The target was a DUF3015 domain-containing protein from Marinobacter, possibly a single domain of it, and the binder was a 94-residue minibinder.

Target sequence: MTTGTLGCQTNQSVQSMAMYMDSNIDKVARDMSRGSGENLDTLAVLLGVDETDRDTFRKVLQDNFASIFPNADTTSGEAVDDIVALLEQNDALSKYVAA

Starting binder: SPHSYKNLPISKKEAEIIKRILEDAGGVEIEIDEKLENNILALNLLVQFIDKVEATVSSEKERRRIYDKMIERVKEFDPEIGEQAKNNVEILAN

Modelled complex:
């Protein structure tokens, strides 16, 4: 990286999620559509989502599946940006994507 | 960038119609989970359908024919629901 912007997000957990998405986007999309699954739970682990917030995390992402994945050309970066924005808007979940 | 799509809500009556369309097109049985919120019913039915078609039909060409038939029939019922079904097949199916 020649710049600090793309590789220097202030939240290392978001960067870990982004790397996982980059390699697993199809599996994540499938689990997210179900509201359950190993790849969806891996996102929660990478973000450090407490067990008490896991059901809310899964529900928020499933409820917004069409926004996160509007078509088959959705890139991992676009999906991550939308996931982060959704979590930021939820009072229980915003702490997991905070700088 | 913001996305313009949302999970389209359907009524329980619409879910029954969509269930029958999917079952006929794929030769599979799926179930309405009546505990789900209206904005998840269609997505849930489609995911069940894709899973069962992929579990029972090994030919990619035959699966594509089934999905295209399903999409056409759902669009005849409701074009907006049908378009979302098309997008979801493109995202979720192998």
């Amino acid at each position: 990286m020649t710049t600090g912007t793309l590789g220097c997000q202030t939240n290392q957990s978001v960067q870990s999620m982004a790397m996982y998405m980059d390699s697993n986007i199809d599996k994540v999309a499938r689990d997210m559509s179900r509201g359950s699954g190993e790849n969806l739970d891996t996102l929660a682990v990478l973000l450090g989502v407490d067990e008490t917030d896991r059901d809310t995390f899964r529900k928020v992402l499933q409820d917004n599946f069409a926004s996160i994945f509007p078509n088959a050309d959705t890139t991992s970066g676009e999906a991550v940006d939308d996931i982060v924005a959704l979590l930021e808007q939820n009072d229980a979940l915003s702490k997991y994507v905070a700088a | 960038s913001p996305h313009s799509y949302k999970n389209l809500p359907i009524s329980k009556k619409e879910a029954e119609i969509i269930k029958r369309i999917l079952e006929d097109a794929g030769g599979v049985e799926i179930e309405i989970d009546e505990k789900l919120e209206n904005n998840i019913l269609a997505l849930n039915l489609l995911v069940q359908f894709i899973d069962k078609v992929e579990a029972t039909v090994s030919s990619e060409k035959e699966r594509r024919r089934i999905y295209d038939k399903m999409i056409e029939r759902v669009k005849e019922f409701d074009p907006e629901i049908g378009e979302q079904a098309k997008n979801n097949v493109e995202i979720l199916a192998n």

The target's site included a helical stretch bearing Ala29, Arg30, Ser33 and Arg34, another running from Lys59 through Phe65 to Ser67, and a loop from Phe69 to Ala72. All structures and outcomes here were predicted, and none rests on a binding measurement.

## Mutant 1

Leu43→Tyr + Glu90→Met came out far behind the starting design in the prediction. Leu43, in binder helix 2, had rested against target Ser33 and Phe65, while Glu90, in helix 4, only grazed Ala72. The mutant could not be placed reliably on the target. Tyrosine may have been too bulky, though neither edit was tested alone.

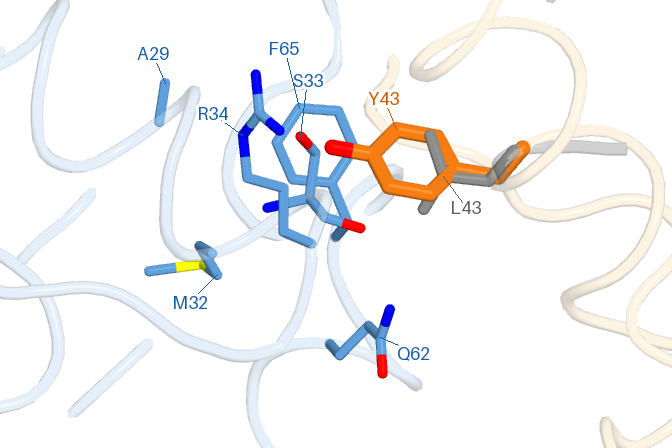
Leu43→Tyr overlaid on the earlier pose near Ser33 and Phe65, with the old side chain gray, the new one orange and target residues blue. Dashes in these pictures mark polar contacts in a single prediction; some don't hold up in repeat predictions, and the text doesn't count them.

## Mutant 2

Tyr5→Trp + Asn7→Arg also finished far behind, with no dependable pose. In the binder's N-terminal loop, Tyr5 had lain against target Ala66 and Pro70, and Asn7 had hydrogen-bonded to the backbone of Gln62, Asp63 and Ala66. Arginine's long side chain would probably struggle to reproduce that close fit.

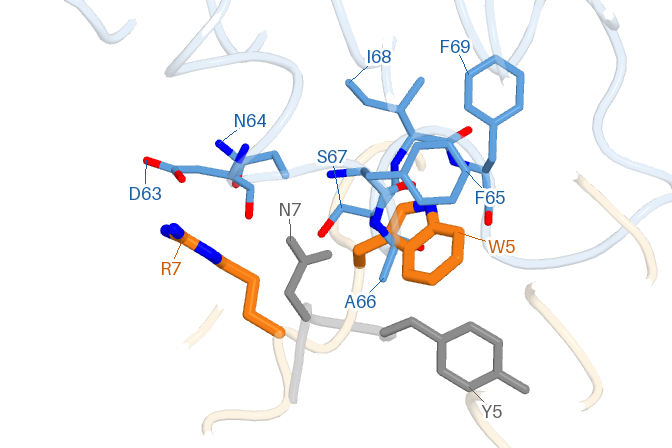
Tyr5→Trp + Asn7→Arg overlaid on the earlier pose beside target Asp63 to Phe69.

## Mutant 3

The prediction put Asp51→Glu + Ile91→Phe far behind. Asp51, in binder helix 2, had formed salt bridges with target Arg30 and Arg34, and Ile91, in helix 4, had nestled against Phe69, Asn71 and Ala72. Charge and hydrophobicity were conserved, so the added size may explain why no convincing complex emerged.

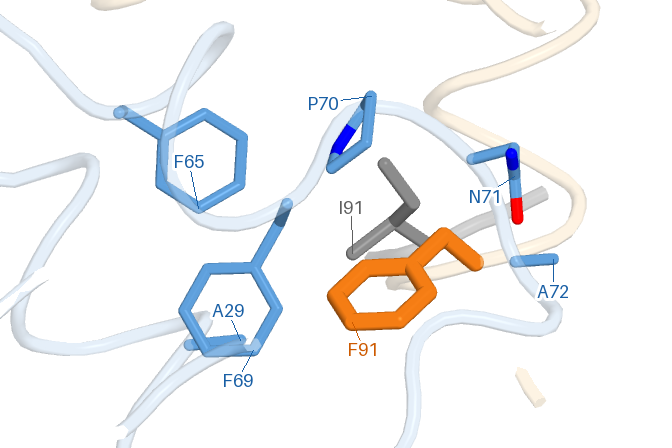
Ile91→Phe near target Phe69, Asn71 and Ala72.

## Mutant 4

Glu54→Asp + Gln84→Ala came out far behind, its placement uncertain. Binder Glu54, in helix 2, had paired with target Arg30, whereas Gln84, in helix 4, merely brushed Ala66. Aspartate keeps the charge but may have lacked the reach.

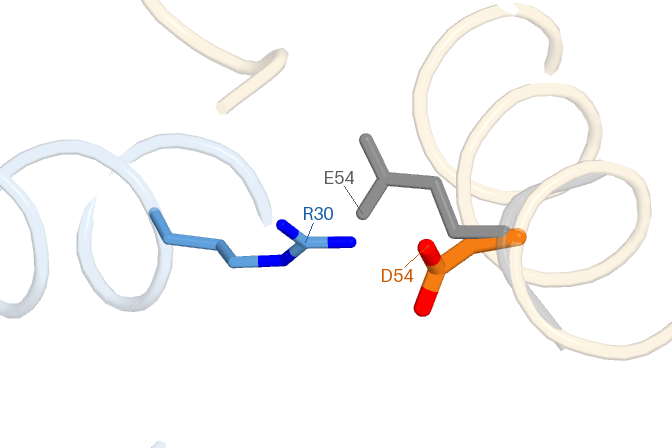
Glu54→Asp overlaid on the earlier pose beside target Arg30.

## Mutant 5

Ile40→Ala + Asn94→Gln fell plainly behind in the prediction. Binder loop residue Ile40 had leaned on target Gln62, but alanine only skimmed Asp63. At the C-terminus, glutamine lost Asn94's faint contact with Arg30. Elsewhere, binder Ile91 gained contact with Phe65 and Tyr5 left Ala66. Reduced packing at position 40 was a plausible cost.

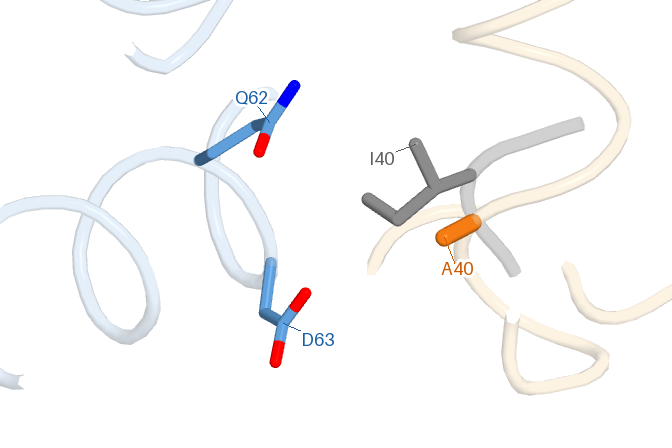
Ile40→Ala beside target Gln62 and Asp63.

## Mutant 6

Glu37→Tyr + Glu90→Lys + Ile91→Val landed far behind and yielded no trustworthy pose. Binder loop residue Glu37 had formed a salt bridge with target Lys59, despite lying near the like-charged Asp63. Tyrosine removed that charge, valine offered less surface to the Phe69 loop, and lysine reversed a charge near Ala72. Any of these could have contributed.

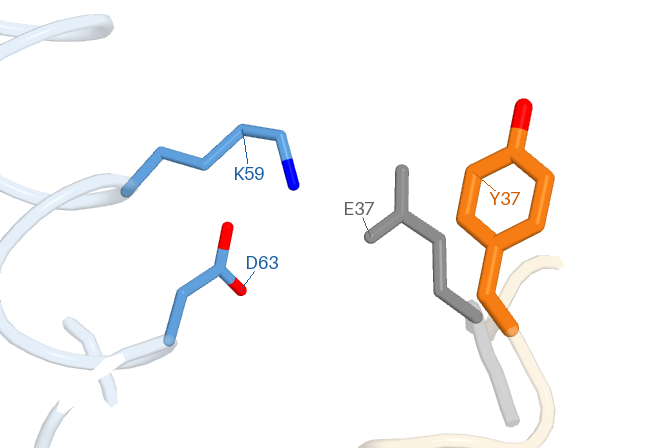
Glu37→Tyr overlaid on the earlier pose near target Lys59 and Asp63.

## Mutant 7

Ser4→Pro + Asn88→Trp came out ahead in the prediction and became the current lead. In binder helix 4, Asn88 had hardly reached target Phe65, whereas tryptophan settled against it. Loop position 4 made no lasting contact before or after. Burying more of the aromatic ring was the likelier benefit, although proline may have helped by stiffening the loop.

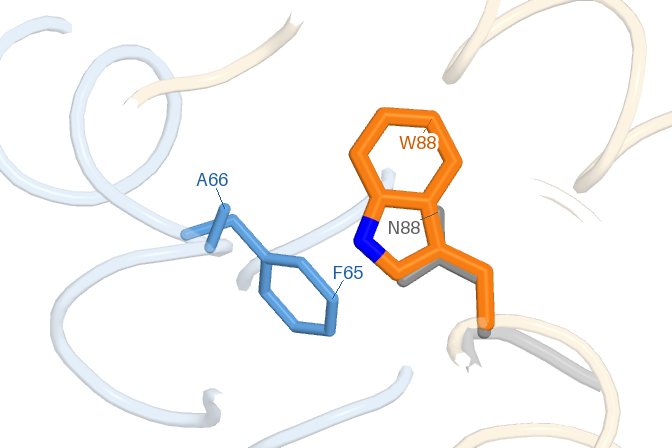
Asn88→Trp beside target Phe65 and Ala66.

## Mutant 8

Ile91→Phe + Leu92→Ile trailed far behind the current lead, without a reliable pose. Leu92, in binder helix 4, had fitted against target Ala29, Arg30, Ser33 and Phe65, with a backbone hydrogen bond to Arg30. Isoleucine branches closer to the backbone and may have fitted poorly, but phenylalanine at 91, shared with mutant 3, was equally suspect.

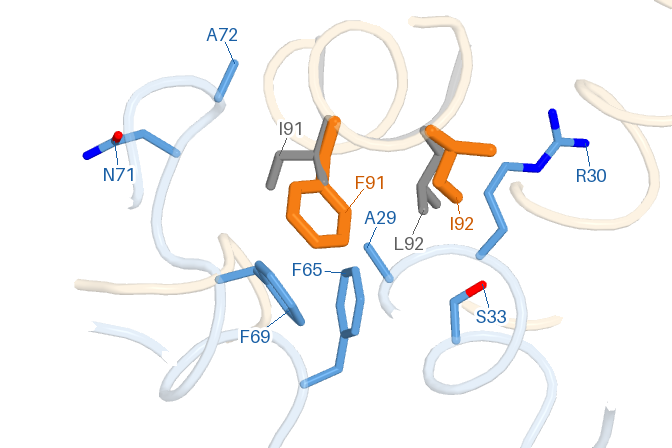
Ile91→Phe + Leu92→Ile overlaid on the earlier pose near target Arg30, Phe65 and Phe69.

## Mutant 9

With Ile40→Val + Leu43→Ile, the design came out far behind and its position on the target was unresolved. Binder Ile40 had contacted target Gln62 and Asp63, and Leu43 had covered Ser33 and Phe65. Both replacements stayed hydrophobic, pointing to size or shape as the problem.

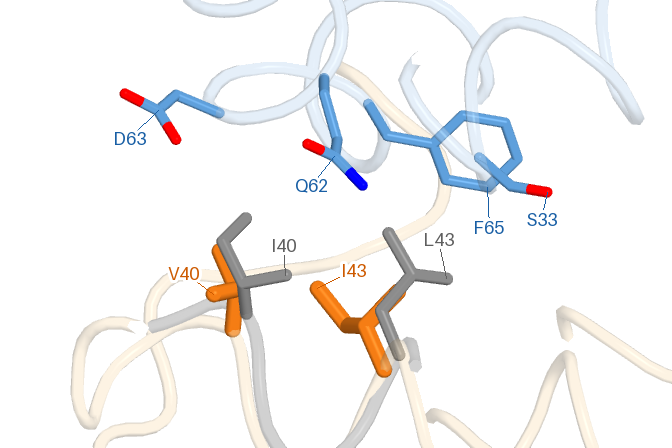
Ile40→Val + Leu43→Ile overlaid on the earlier pose near target Ser33, Gln62 and Phe65.

## Mutant 10

Leu92→Met + Asn94→Trp ended far behind in the prediction, with no credible complex. Flexible methionine may have filled the space between target Ala29 and Phe65 less well than binder Leu92. Tryptophan also added considerable bulk where Asn94 had only grazed Arg30.

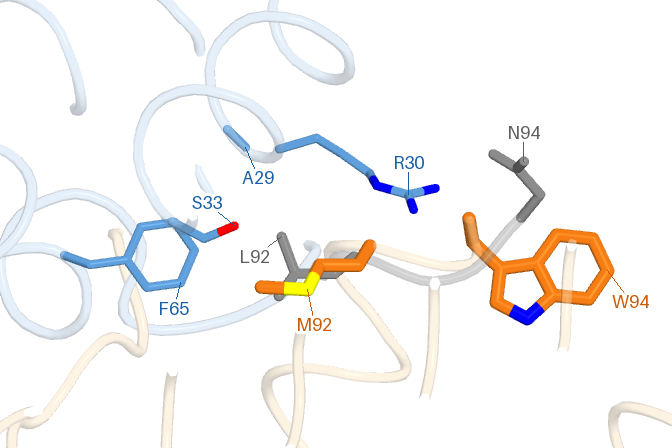
Leu92→Met + Asn94→Trp overlaid on the earlier pose near target Ala29, Arg30 and Phe65.

## Mutant 11

Tyr5→Phe + Lys6→Leu + Asn87→Gln came out far behind and could not be positioned with confidence. Binder Tyr5 had touched target Pro70 and shared a backbone hydrogen bond with Ser67, both of which phenylalanine could in principle retain. Lys6 had only brushed Asn64 and Ala66, and Asn87, in helix 4, Pro70. These contacts did not explain so large a drop.

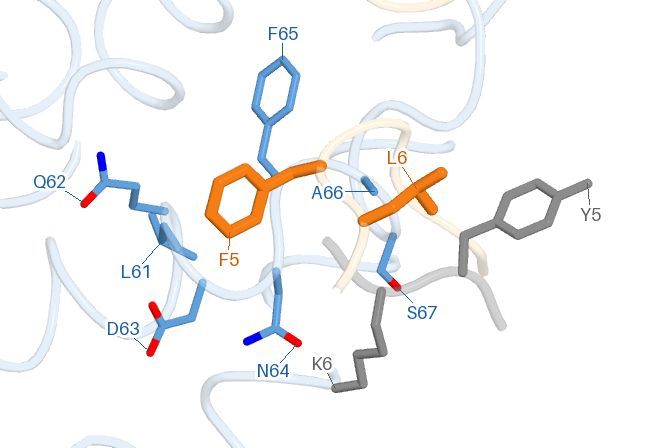
Tyr5→Phe + Lys6→Leu overlaid on the earlier pose beside target Asn64, Ala66 and Ser67.

## Mutant 12

Pro4→Leu + Trp88→Gln dropped far behind, leaving the pose in doubt. Binder Pro4 had no steady contact to lose, while Trp88 had lain on target Phe65. The result fitted a role for that aromatic packing, but again the two positions changed together.

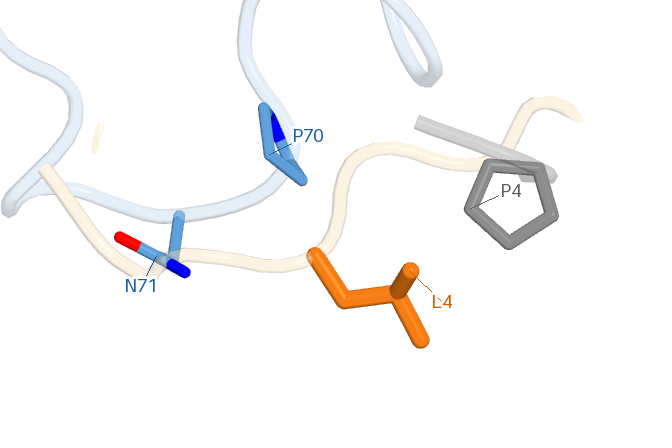
Pro4→Leu overlaid on the earlier pose near target Pro70 and Asn71.

## Mutant 13

The prediction placed Leu43→Asn + Asn87→Leu far behind, with no dependable complex. Asparagine put a polar group where binder Leu43 had met target Ser33 and Phe65, and leucine removed the amide near Pro70. Larger, differently branched and polar replacements for Leu43 had now all fared badly, always alongside another edit.

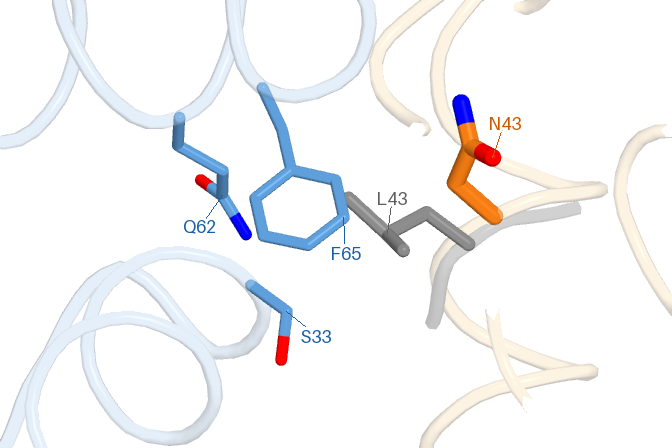
Leu43→Asn overlaid on the earlier pose near target Ser33, Gln62 and Phe65.

## Mutant 14

Pro2→Ala + Glu37→Ala came out far behind, again without a settled pose. Binder Pro2, in the N-terminal loop, had made no persistent contact. As in mutant 6, losing the acid that paired with target Lys59 was a likely cause.

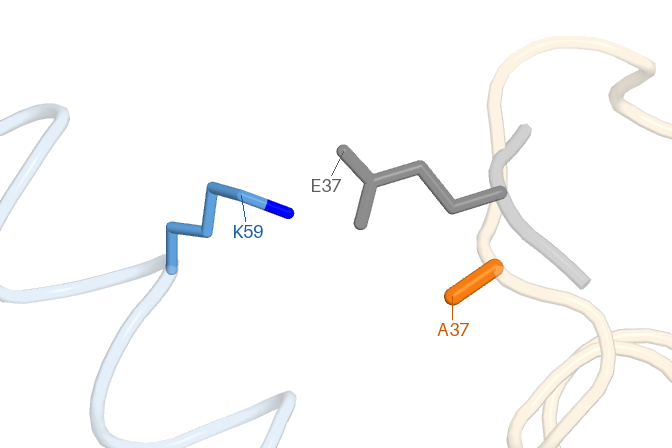
Glu37→Ala beside target Lys59.

## Mutant 15

Ile40→Val + Glu60→Lys moved ahead in the prediction and became the current lead. Valine kept the contact with target Gln62 but gave up Asp63, and binder Asn87 gained a hydrogen bond to the backbone of Pro70. Position 60, in binder helix 3, had no steady target contact either way, so the source of the gain was unclear. Valine's acceptability here suggested that Leu43→Ile had been the trouble in mutant 9.

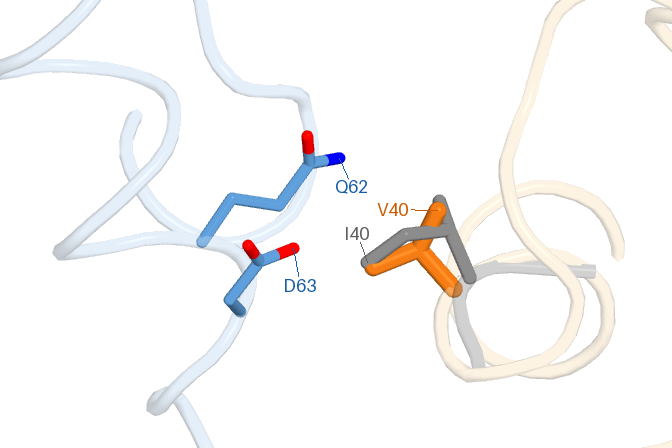
Ile40→Val beside target Gln62 and Asp63.

## Mutant 16

Arg20→Lys + Glu37→Asp + Ile81→Val came out ahead and replaced the current lead. Binder Asp37 preserved the salt bridge to target Lys59 and still lay near Asp63. Positions 20 and 81, in helices 1 and 4, made no lasting target contact. The contacts did not explain the gain, but suggested that position 37 could be shortened if it stayed acidic.

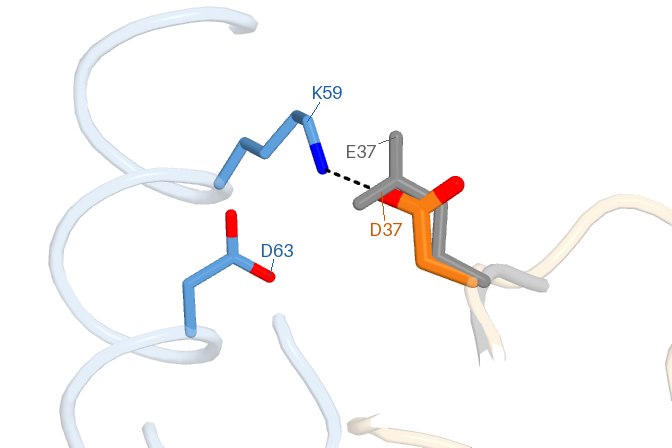
Glu37→Asp near target Lys59 and Asp63.

## What the target wants

Mutant 16 was the best design overall, far ahead of the start and with a confidently predicted interface. It carried Ser4→Pro + Arg20→Lys + Glu37→Asp + Ile40→Val + Glu60→Lys + Ile81→Val + Asn88→Trp.

Final binder: SPHPYKNLPISKKEAEIIKKILEDAGGVEIEIDEKLDNNVLALNLLVQFIDKVEATVSSKKERRRIYDKMIERVKEFDPEVGEQAKNWVEILAN

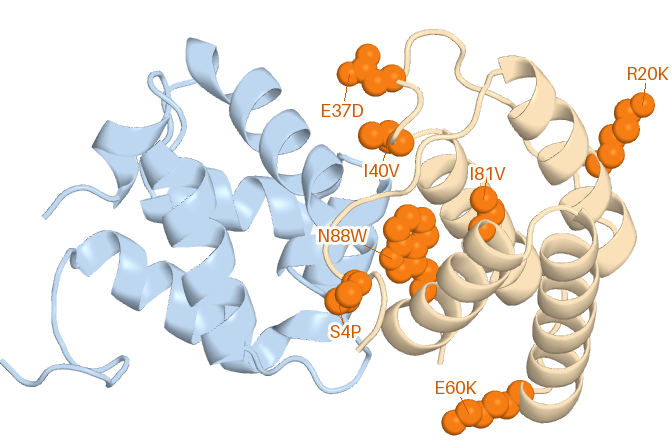
The final complex, with the target pale blue, the binder pale orange and side chains that differ from the start as orange spheres.

The predictions favored a hydrophobic center, with binder Leu43, Trp88 and Leu92 around target Phe65, Ile91 against the Phe69 loop, and Val47 against Ser33 and Arg34. Around it, they favored acids facing the target's basic residues: Asp51 at Arg30 and Arg34, Glu54 at Arg30, and Asp37 at Lys59. Binder Asn7 and Asn87 supplied small amides that bonded to target backbone, and Val40 kept a branched side chain against Gln62.

Because edits always came in groups, the individual preferences remain inferences. The predictions argued against neutralizing position 37, trimming position 40 to alanine, altering the reach of the acids at 51 and 54, or reshaping Leu43, Ile91 and Leu92, even with similar hydrophobic residues.